Student: What is the starting design, and how does it sit on its target?

The target, a winged helix DNA-binding protein from a Nitrososphaerota archaeon: MSKQKYRSEIGIVLDILNLLESGGQDGVIISAISRTANESYNSVNQRCQKLVKGGLITHERNSKNCRYAITEKGIKFAAVLRQFADTVKLLDIRY

The starting design, an 87-residue minibinder: DEDELIELLKKIKKVMKKGKKLMKEIEKEEEEEDEEDEEEEDEYVVGIYKQFKKYIKPMIKKLLRALKKSGASPEARRALKELLKEQ

Structure prediction before any mutation:
């Protein structure tokens, strides 16, 4: 019984950032991000563009495939979200 | 257990502190000298952090109830008071 509100937004962002961390500097194609986030191409594209504006990820200019790579700022942001999610899980289990 | 509650409060405080520090780094890049930054206030990343803070409030309330039931120590009360000042 996870908190619905943080799963609908924070959870999606964390899933995307975790995936991009695993992809390293090569980045990850949008179809893989779409599968991981369980979101349509249009929804994922809009979300990723906003994350680019926030400096958390970069859009790679590979003309063949739409790719995104995580920045140092994005890694730090994901770490904060991960610690939050862990804390919520502990609280739900114990209280 | 009071020790467990204190550890959870410390963890929440640490997460909030890290989040606040990160937001300062993000805002520093945006050059906050002017108030014209409505775009900055509506920035998606800042909005996610605000939502993050919203989810912390119910957690604080839950810990407050647990502290009342356990007969909370002055250290636990002080730690909680400090978390509420972050509001």
């Amino acid at each position: 019984m996870s908190k619905q509100k943080y799963r609908s937004e924070i959870g999606i962002v964390l899933d995307i950032l975790n995936l991009l961390e695993s992809g390293g500097q090569d980045g990850v194609i949008i179809s893989a991000i779409s599968r991981t986030a369980n979101e349509s191409y249009n929804s994922v594209n809009q979300r990723c563009q906003k994350l680019v504006k926030g400096g958390l990820i970069t859009h790679e200019r590979n003309s063949k495939n739409c790719r995104y790579a995580i920045t140092e700022k994005g890694i730090k942001f994901a770490a904060v979200l991960r610690q939050f999610a862990d804390t919520v899980k502990l609280l739900d289990i114990r209280y | 257990d009071e020790d467990e509650l204190i550890e959870l409060l410390k963890k929440i405080k640490k997460v909030m502190k890290k989040g606040k520090k990160l937001m300062k780094e993000i805002e520093k890049e945006e050059e906050e000298e002017d108030e014209e930054d409505e775009e900055e206030e509506d920035e998606y990343v800042v909005g996610i952090y605000k939502q993050f803070k919203k989810y912390i409030k119910p957690m604080i309330k839950k810990l407050l109830r647990a502290l009342k039931k356990s007969g909370a120590s002055p250290e636990a009360r002080r730690a909680l008071k400090e978390l509420l000042k972050e509001q």

Tutor: The binder's first two helices lie against a largely helical surface, covering the target's Phe77 and Phe84 and reaching its last residue, Tyr95. All structures and changes in binding here are predicted, not measured. Mutated residues are always the binder's, and the partners they touch are the target's.

Student: The first variant has Lys18 to Ile, Leu22 to Tyr, Tyr55 to Trp and Lys62 to Leu. Lys18 hydrogen-bonds to Gln83, Leu22 touches Lys76 and Phe77, Tyr55 touches Lys5, Ile10, Phe84 and Tyr6's backbone, and Lys62 holds Tyr95. What is the predicted consequence?

Tutor: Reduced binding, with no reliable pose, so the start remains the running best. Lost hydrogen bonds or bulkier rings could be responsible.

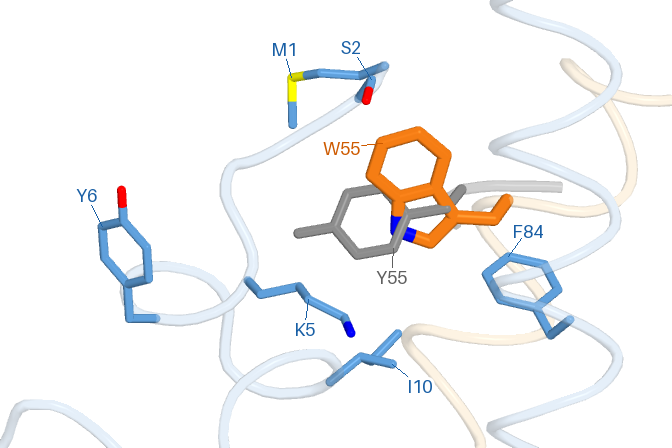
Tyr55 to Trp near the target's Tyr6, Ile10 and Phe84, with the old side chain gray, the new orange and target residues blue. Throughout, dashed lines are the polar contacts of just the one model drawn; the text follows the consensus of the predictions, so the two can differ.

Student: Consider Glu41 to Arg in the loop and Pro58 to Glu in helix 2, where neither old residue has a steady partner. Is the variant predicted to bind more or less avidly?

Tutor: More avidly, and it becomes the running best. Arg41 packs against Lys53, Glu58 makes no steady contact, and the binder's Leu63 gains Tyr95. Removing a proline may steady the helix, though neither mutation is isolated.

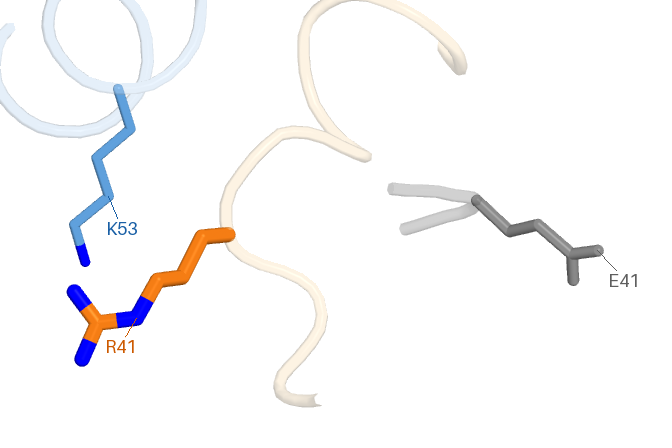
Glu41 to Arg beside the target's Lys53.

Student: Arg41 touches Lys53, and Val45 touches Gly54, Leu56 and Phe77. How do Arg41 to Tyr and Val45 to Arg affect the computed favourability of binding?

Tutor: It falls sharply, and no dependable pose emerges. Val45's nonpolar niche probably suits a long, charged side chain poorly.

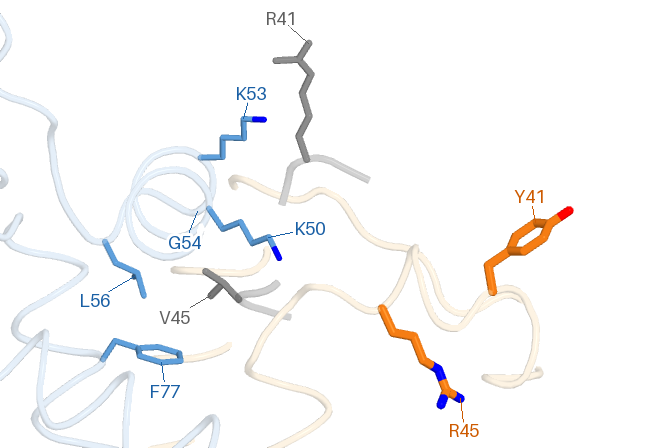
Val45 to Arg and Arg41 to Tyr near the target's Lys53, Gly54, Leu56 and Phe77.

Student: In helix 2, Ile56 rests on Phe84 and Ala66 grazes Tyr95. Summarise the prediction for Ile56 to Leu with Ala66 to Arg.

Tutor: Essentially unaltered binding, so neither is kept. Leu56 still meets Phe84, while Arg66 packs against Tyr95 and hydrogen-bonds to its backbone. A bond at an exposed chain end may be worth little.

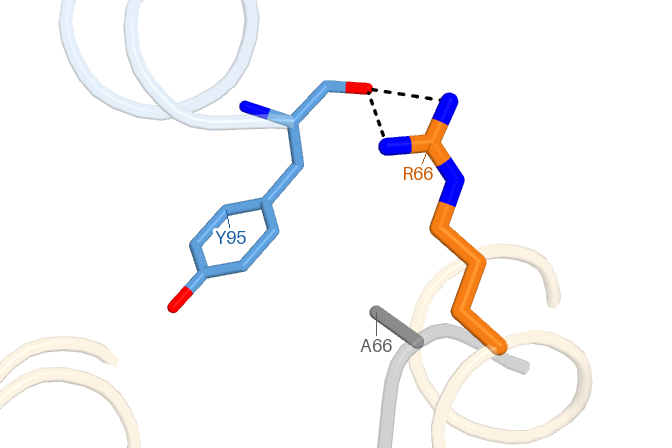
Ala66 to Arg beside the target's Tyr95.

Student: Take Glu29 to Asp, Gln51 to Met, Tyr55 to Ala and Ala76 to Ile. Glu29 pairs with Lys73, Gln51 touches Tyr6, Tyr55 touches Tyr6 and Phe84, and Ala76 has no steady partner. More or less avid in the model?

Tutor: About equally avid, and the running best stands. Asp29 keeps the salt bridge, Met51 meets Glu9, Ala55 retains Phe84 and Ile76 stays clear. Tyr55's ring seems dispensable, unless other changes compensate.

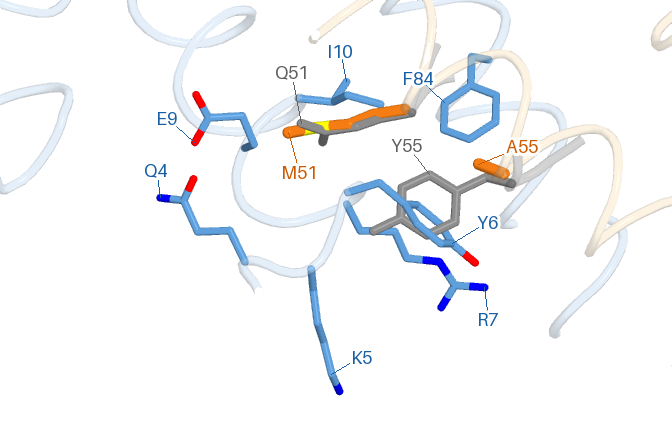
Tyr55 to Ala and Gln51 to Met near the target's Tyr6, Glu9 and Phe84.

Student: What about Ile12 to Met, Tyr44 to Leu, Lys54 to Ile and Ile56 to Val? Ile12 touches Thr87, Lys54 grazes Tyr6 and Ile56 touches Phe84. Tyr44 hydrogen-bonds to Glu9 and Arg47 and packs against Val13, Lys50 and Leu51.

Tutor: Predicted favourability drops steeply, leaving no trustworthy pose. Leucine cannot make Tyr44's side-chain hydrogen bonds, a plausible cause among the four changes.

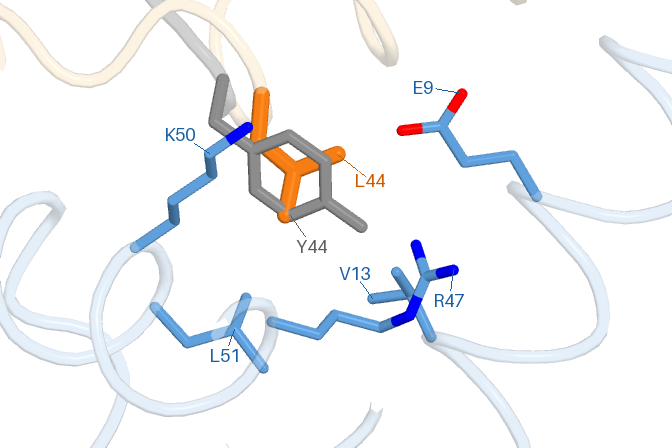
Tyr44 to Leu amid the target's Glu9, Val13, Arg47, Lys50 and Leu51.

Student: In helix 1, Lys18 bonds to Gln83 and Glu29 to Lys73. What follows from Lys18 to Thr with Glu29 to Val?

Tutor: Predicted binding hardly changes, and neither is adopted. Thr18 packs against Val80, and Val29 has no steady contact. Both polar links look expendable, perhaps because water competes for them.

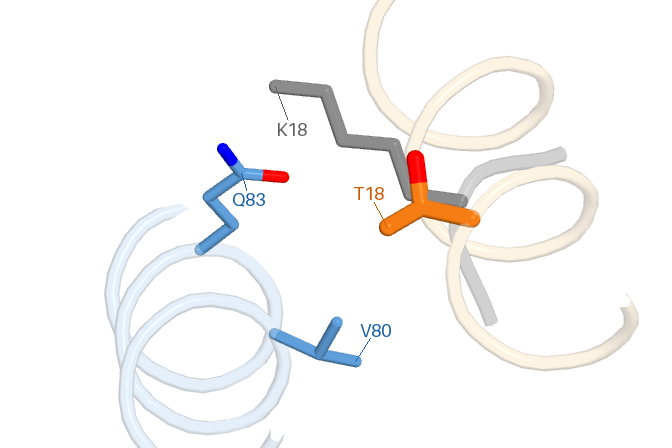
Lys18 to Thr near the target's Val80 and Gln83.

Student: Glu29 pairs with Lys73, and Lys62 now pairs with Asp92. Do Glu29 to Met and Lys62 to Arg give tighter or looser modelled binding?

Tutor: About the same, so the running best holds. Met29 packs against Lys73, while Arg62 touches Leu91 and keeps the salt bridge. The binder's Leu63 loses Tyr95. Either positive side chain apparently serves at 62.

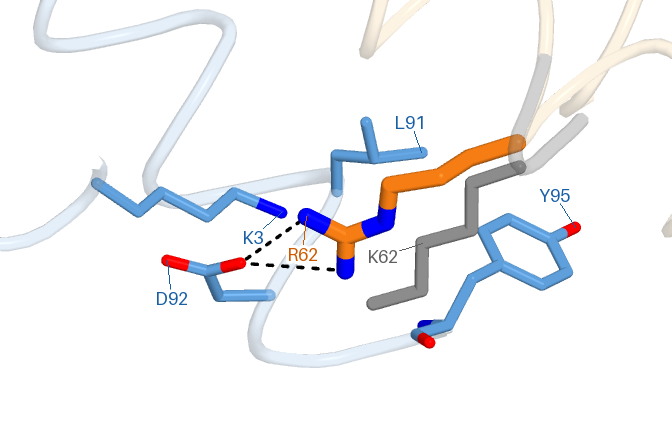
Lys62 to Arg near the target's Leu91, Asp92 and Tyr95.

Student: In helix 1, Leu5 rests on Tyr95 and Ile12 on Thr87. Where does computed favourability go with Leu5 to Ile and Ile12 to Arg?

Tutor: Far down, with no credible pose. Arginine may bring too much length and charge between the helices, but the two mutations cannot be separated.

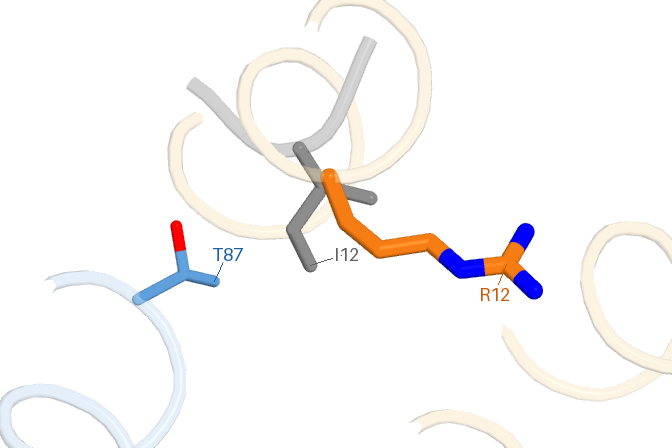
Ile12 to Arg beside the target's Thr87.

Student: Now Leu5 to Gly, Lys11 to Arg, Glu29 to Asp and Tyr55 to Glu. Leu5 touches Tyr95, Lys11 grazes Thr87 and Leu90, Glu29 pairs with Lys73, and Tyr55 touches Tyr6 and Phe84. What is predicted?

Tutor: Enhanced binding, and all four are carried forward. Gly5 only brushes Tyr95, Arg11 packs against Leu90, Asp29 keeps Lys73 and Glu55 keeps Phe84. The binder's Glu25, Phe52 and Lys62 gain Lys76, Leu81 and Leu91 respectively, while its Ile12 loses Thr87. The helices may settle differently, and no single mutation earns the credit.

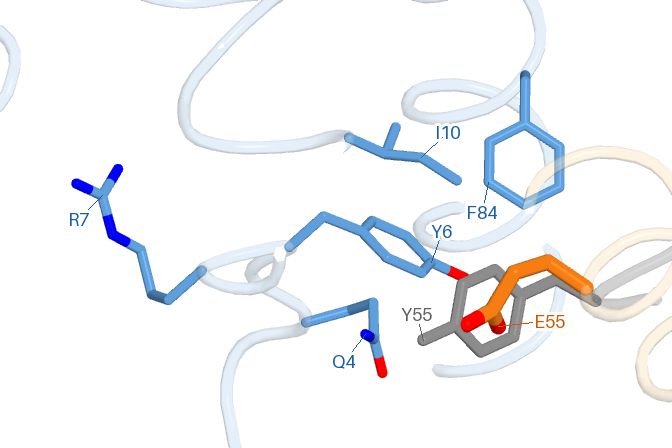
Tyr55 to Glu near the target's Tyr6, Ile10 and Phe84.

Student: Asp1 grazes Tyr95, and Leu8 touches Leu90, Leu91 and Tyr95. With Asp1 to His and Leu8 to Phe, is the variant expected to bind more or less avidly?

Tutor: More avidly, making it the running best. His1 has no steady partner, while Phe8 keeps all three contacts and adds Arg94. The larger ring probably fills this mostly nonpolar patch better.

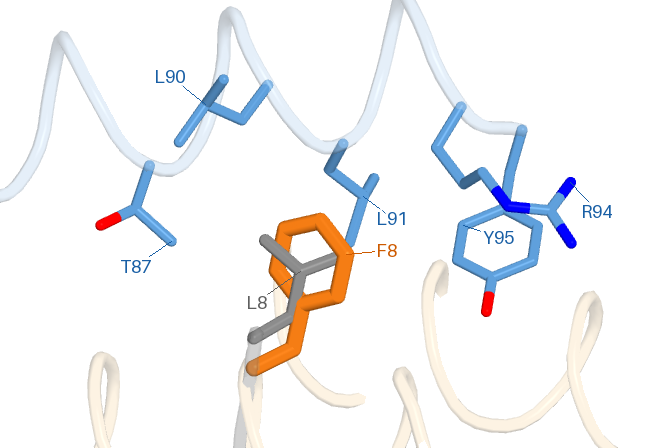
Leu8 to Phe among the target's Leu90, Leu91, Arg94 and Tyr95.

Student: Val15 touches Gln83 and Phe84, and Met59 touches Phe84, Thr87 and Val88. How do Val15 to Leu and Met59 to Glu affect predicted favourability?

Tutor: It goes down a long way. Leu15 keeps both partners, but Glu59 leaves Phe84 and Thr87, lying against Val88 and Leu91 near Asp92. The binder's Lys62 also loses Leu91. An acid on a greasy surface, close to another acid, is the likelier problem.

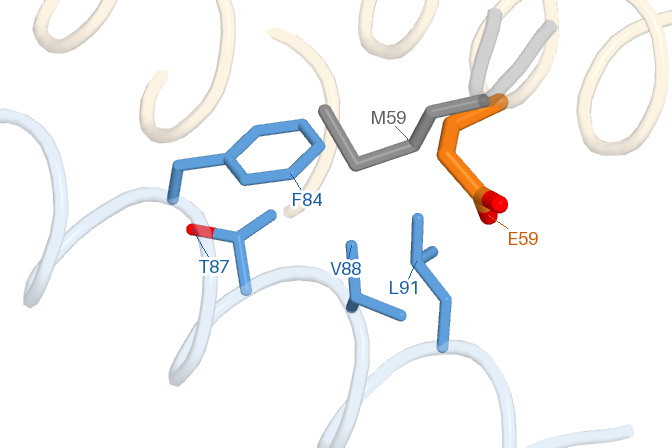
Met59 to Glu near the target's Phe84, Thr87, Val88 and Leu91.

Student: Summarise the prediction for Val15 to Phe with Leu22 to Phe. Val15 sits against Gln83 and Phe84, and Leu22 against Lys76 and Phe77.

Tutor: Greatly reduced binding, without a reliable pose. One or both rings may be too bulky for helix 1 to lie close.

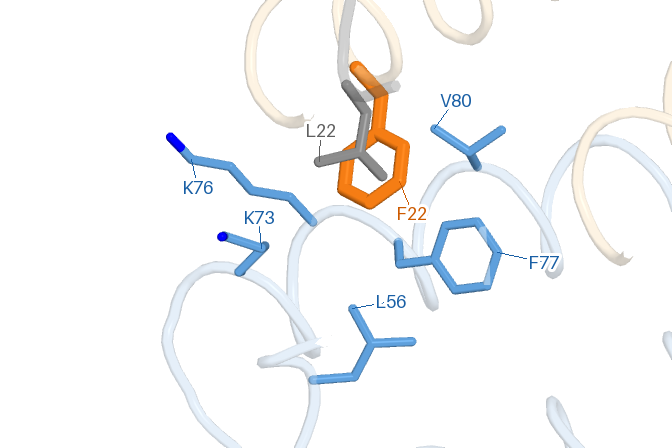
Leu22 to Phe near the target's Lys76, Phe77 and Val80.

Student: Phe8 covers Leu90, Leu91, Arg94 and Tyr95, and Tyr44 still bonds to Glu9 and Arg47 amid its packing partners. Are Phe8 to Leu and Tyr44 to Gly modelled as more or less avid?

Tutor: Far less avid. Leu8 keeps only Leu90, Gly44 merely brushes Lys53, and the binder's Val45 loses Phe77. Removing both rings probably loosens both ends of the interface.

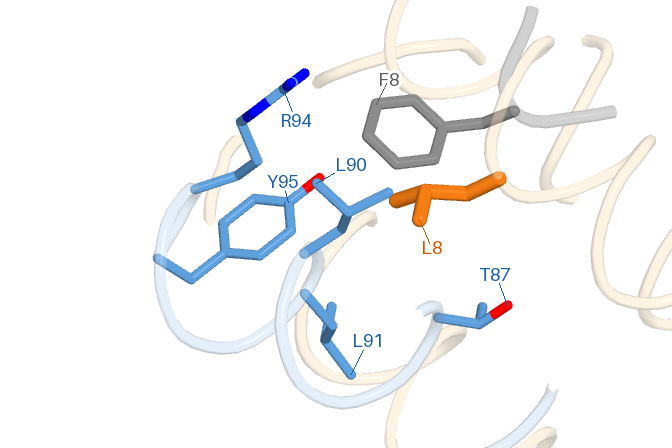
Phe8 to Leu near the target's Leu90, Leu91, Arg94 and Tyr95.

Student: Val15 touches Gln83 and Phe84, while Lys62 touches Leu91 and pairs with Asp92. What do Val15 to Thr and Lys62 to Arg do to computed favourability?

Tutor: It is about unaffected, and neither is kept. Thr15 hydrogen-bonds to Gln83 and still meets Phe84, Arg62 retains both partners, and the binder's Lys14 gains Gln83. Similar shape at 15 and equal charge at 62 may explain it.

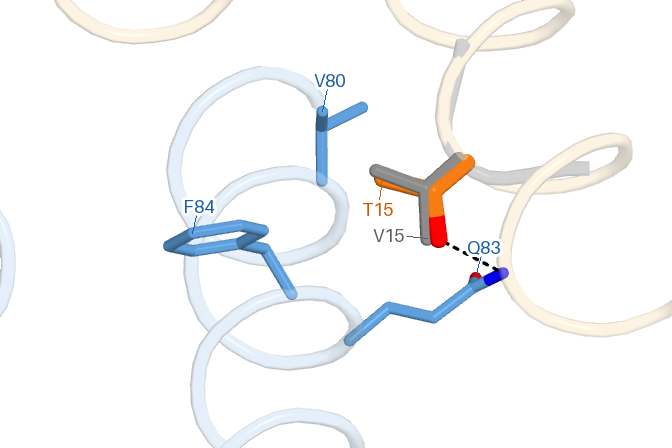
Val15 to Thr near the target's Gln83 and Phe84.

Student: Glu4 forms a salt bridge with Arg94, as Lys62 does with Asp92. What is the predicted consequence of Glu4 to Asp with Lys62 to Tyr?

Tutor: Much weaker binding, and no dependable pose. Tyrosine lacks the positive charge and aspartate has less reach, so both bridges may suffer.

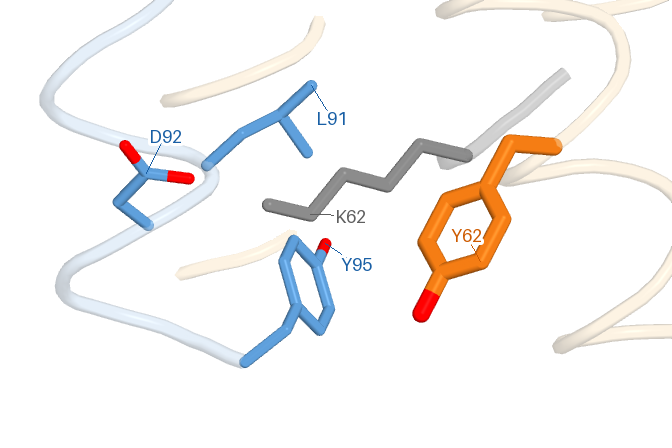
Lys62 to Tyr near the target's Leu91, Asp92 and Tyr95.

Student: Arg11 touches Thr87 and Leu90, and Leu63 touches Leu91 and Tyr95. Tighter or looser in the model with Arg11 to Gln and Leu63 to Tyr?

Tutor: Much looser. Gln11 only skims Gln83 and Thr87, Tyr63 keeps just Leu91, and the binder's Phe8 loses Leu90. Packing around the target's last helix seems disturbed.

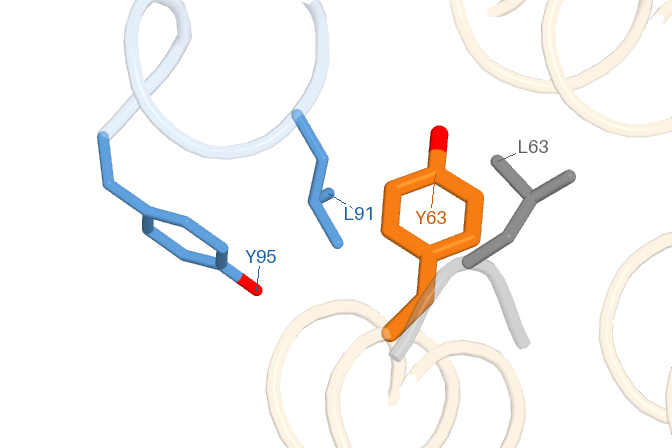
Leu63 to Tyr near the target's Leu91 and Tyr95.

Student: Val15 lies against Gln83 and Phe84, and Glu75 in helix 3 has no steady partner. How does predicted favourability respond to Val15 to Leu with Glu75 to Arg?

Tutor: It goes up, and both are kept. Leu15 adds Thr87, while Arg75 makes no steady contact. The binder's Ile26, Asp42 and Met59 gain Phe77, Lys53 and Leu91 respectively, though its Arg11 loses Leu90 and its Phe52 loses Leu81. Leucine's reach may help, and this result points to Glu59 as the trouble in the earlier Leu15 variant.

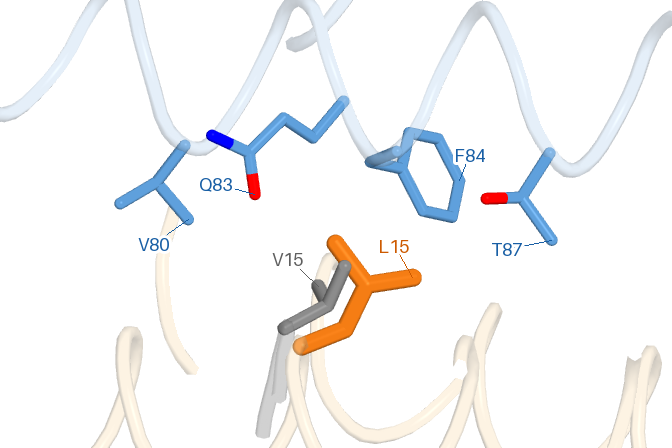
Val15 to Leu near the target's Gln83, Phe84 and Thr87.

Student: Which design is best overall?

Tutor: That last variant, predicted to bind far better than the start, with a confidently modelled interface.

Its sequence: HEDEGIEFLKRIKKLMKKGKKLMKEIEKDEEEEDEEDEEERDEYVVGIYKQFKKEIKEMIKKLLRALKKSGASPRARRALKELLKEQ

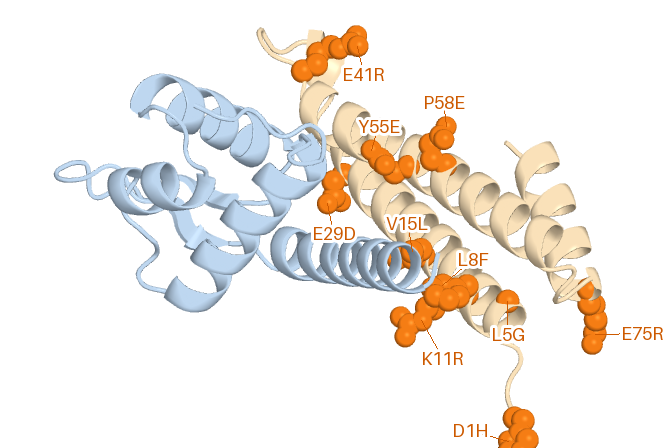
The final complex, with the target pale blue, the binder pale orange and side chains that differ from the start as orange spheres.

Student: So what does this target want from a binder?

Tutor: The predictions favor a nonpolar strip with an aromatic residue at each end, though every variant combines mutations. The binder's Tyr44 packs against the target's Val13 and Leu51 and bonds to Glu9 and Arg47, while the binder's Phe8 covers the target's Leu90, Leu91, Arg94 and Tyr95. Between them, the binder's Leu22, Val45 and Ile48 meet the target's Phe77, and its Leu15, Phe52, Ile56 and Met59 surround the target's Phe84.

At the edge, they favor keeping the binder's Glu4 opposite Arg94 and a positive residue at 62 opposite Asp92, while binder positions 18, 29 and 55 are more forgiving. They argue against charge at binder positions 12, 45 and 59, rings at 15, 22 and 63, and losing the tyrosine at 44.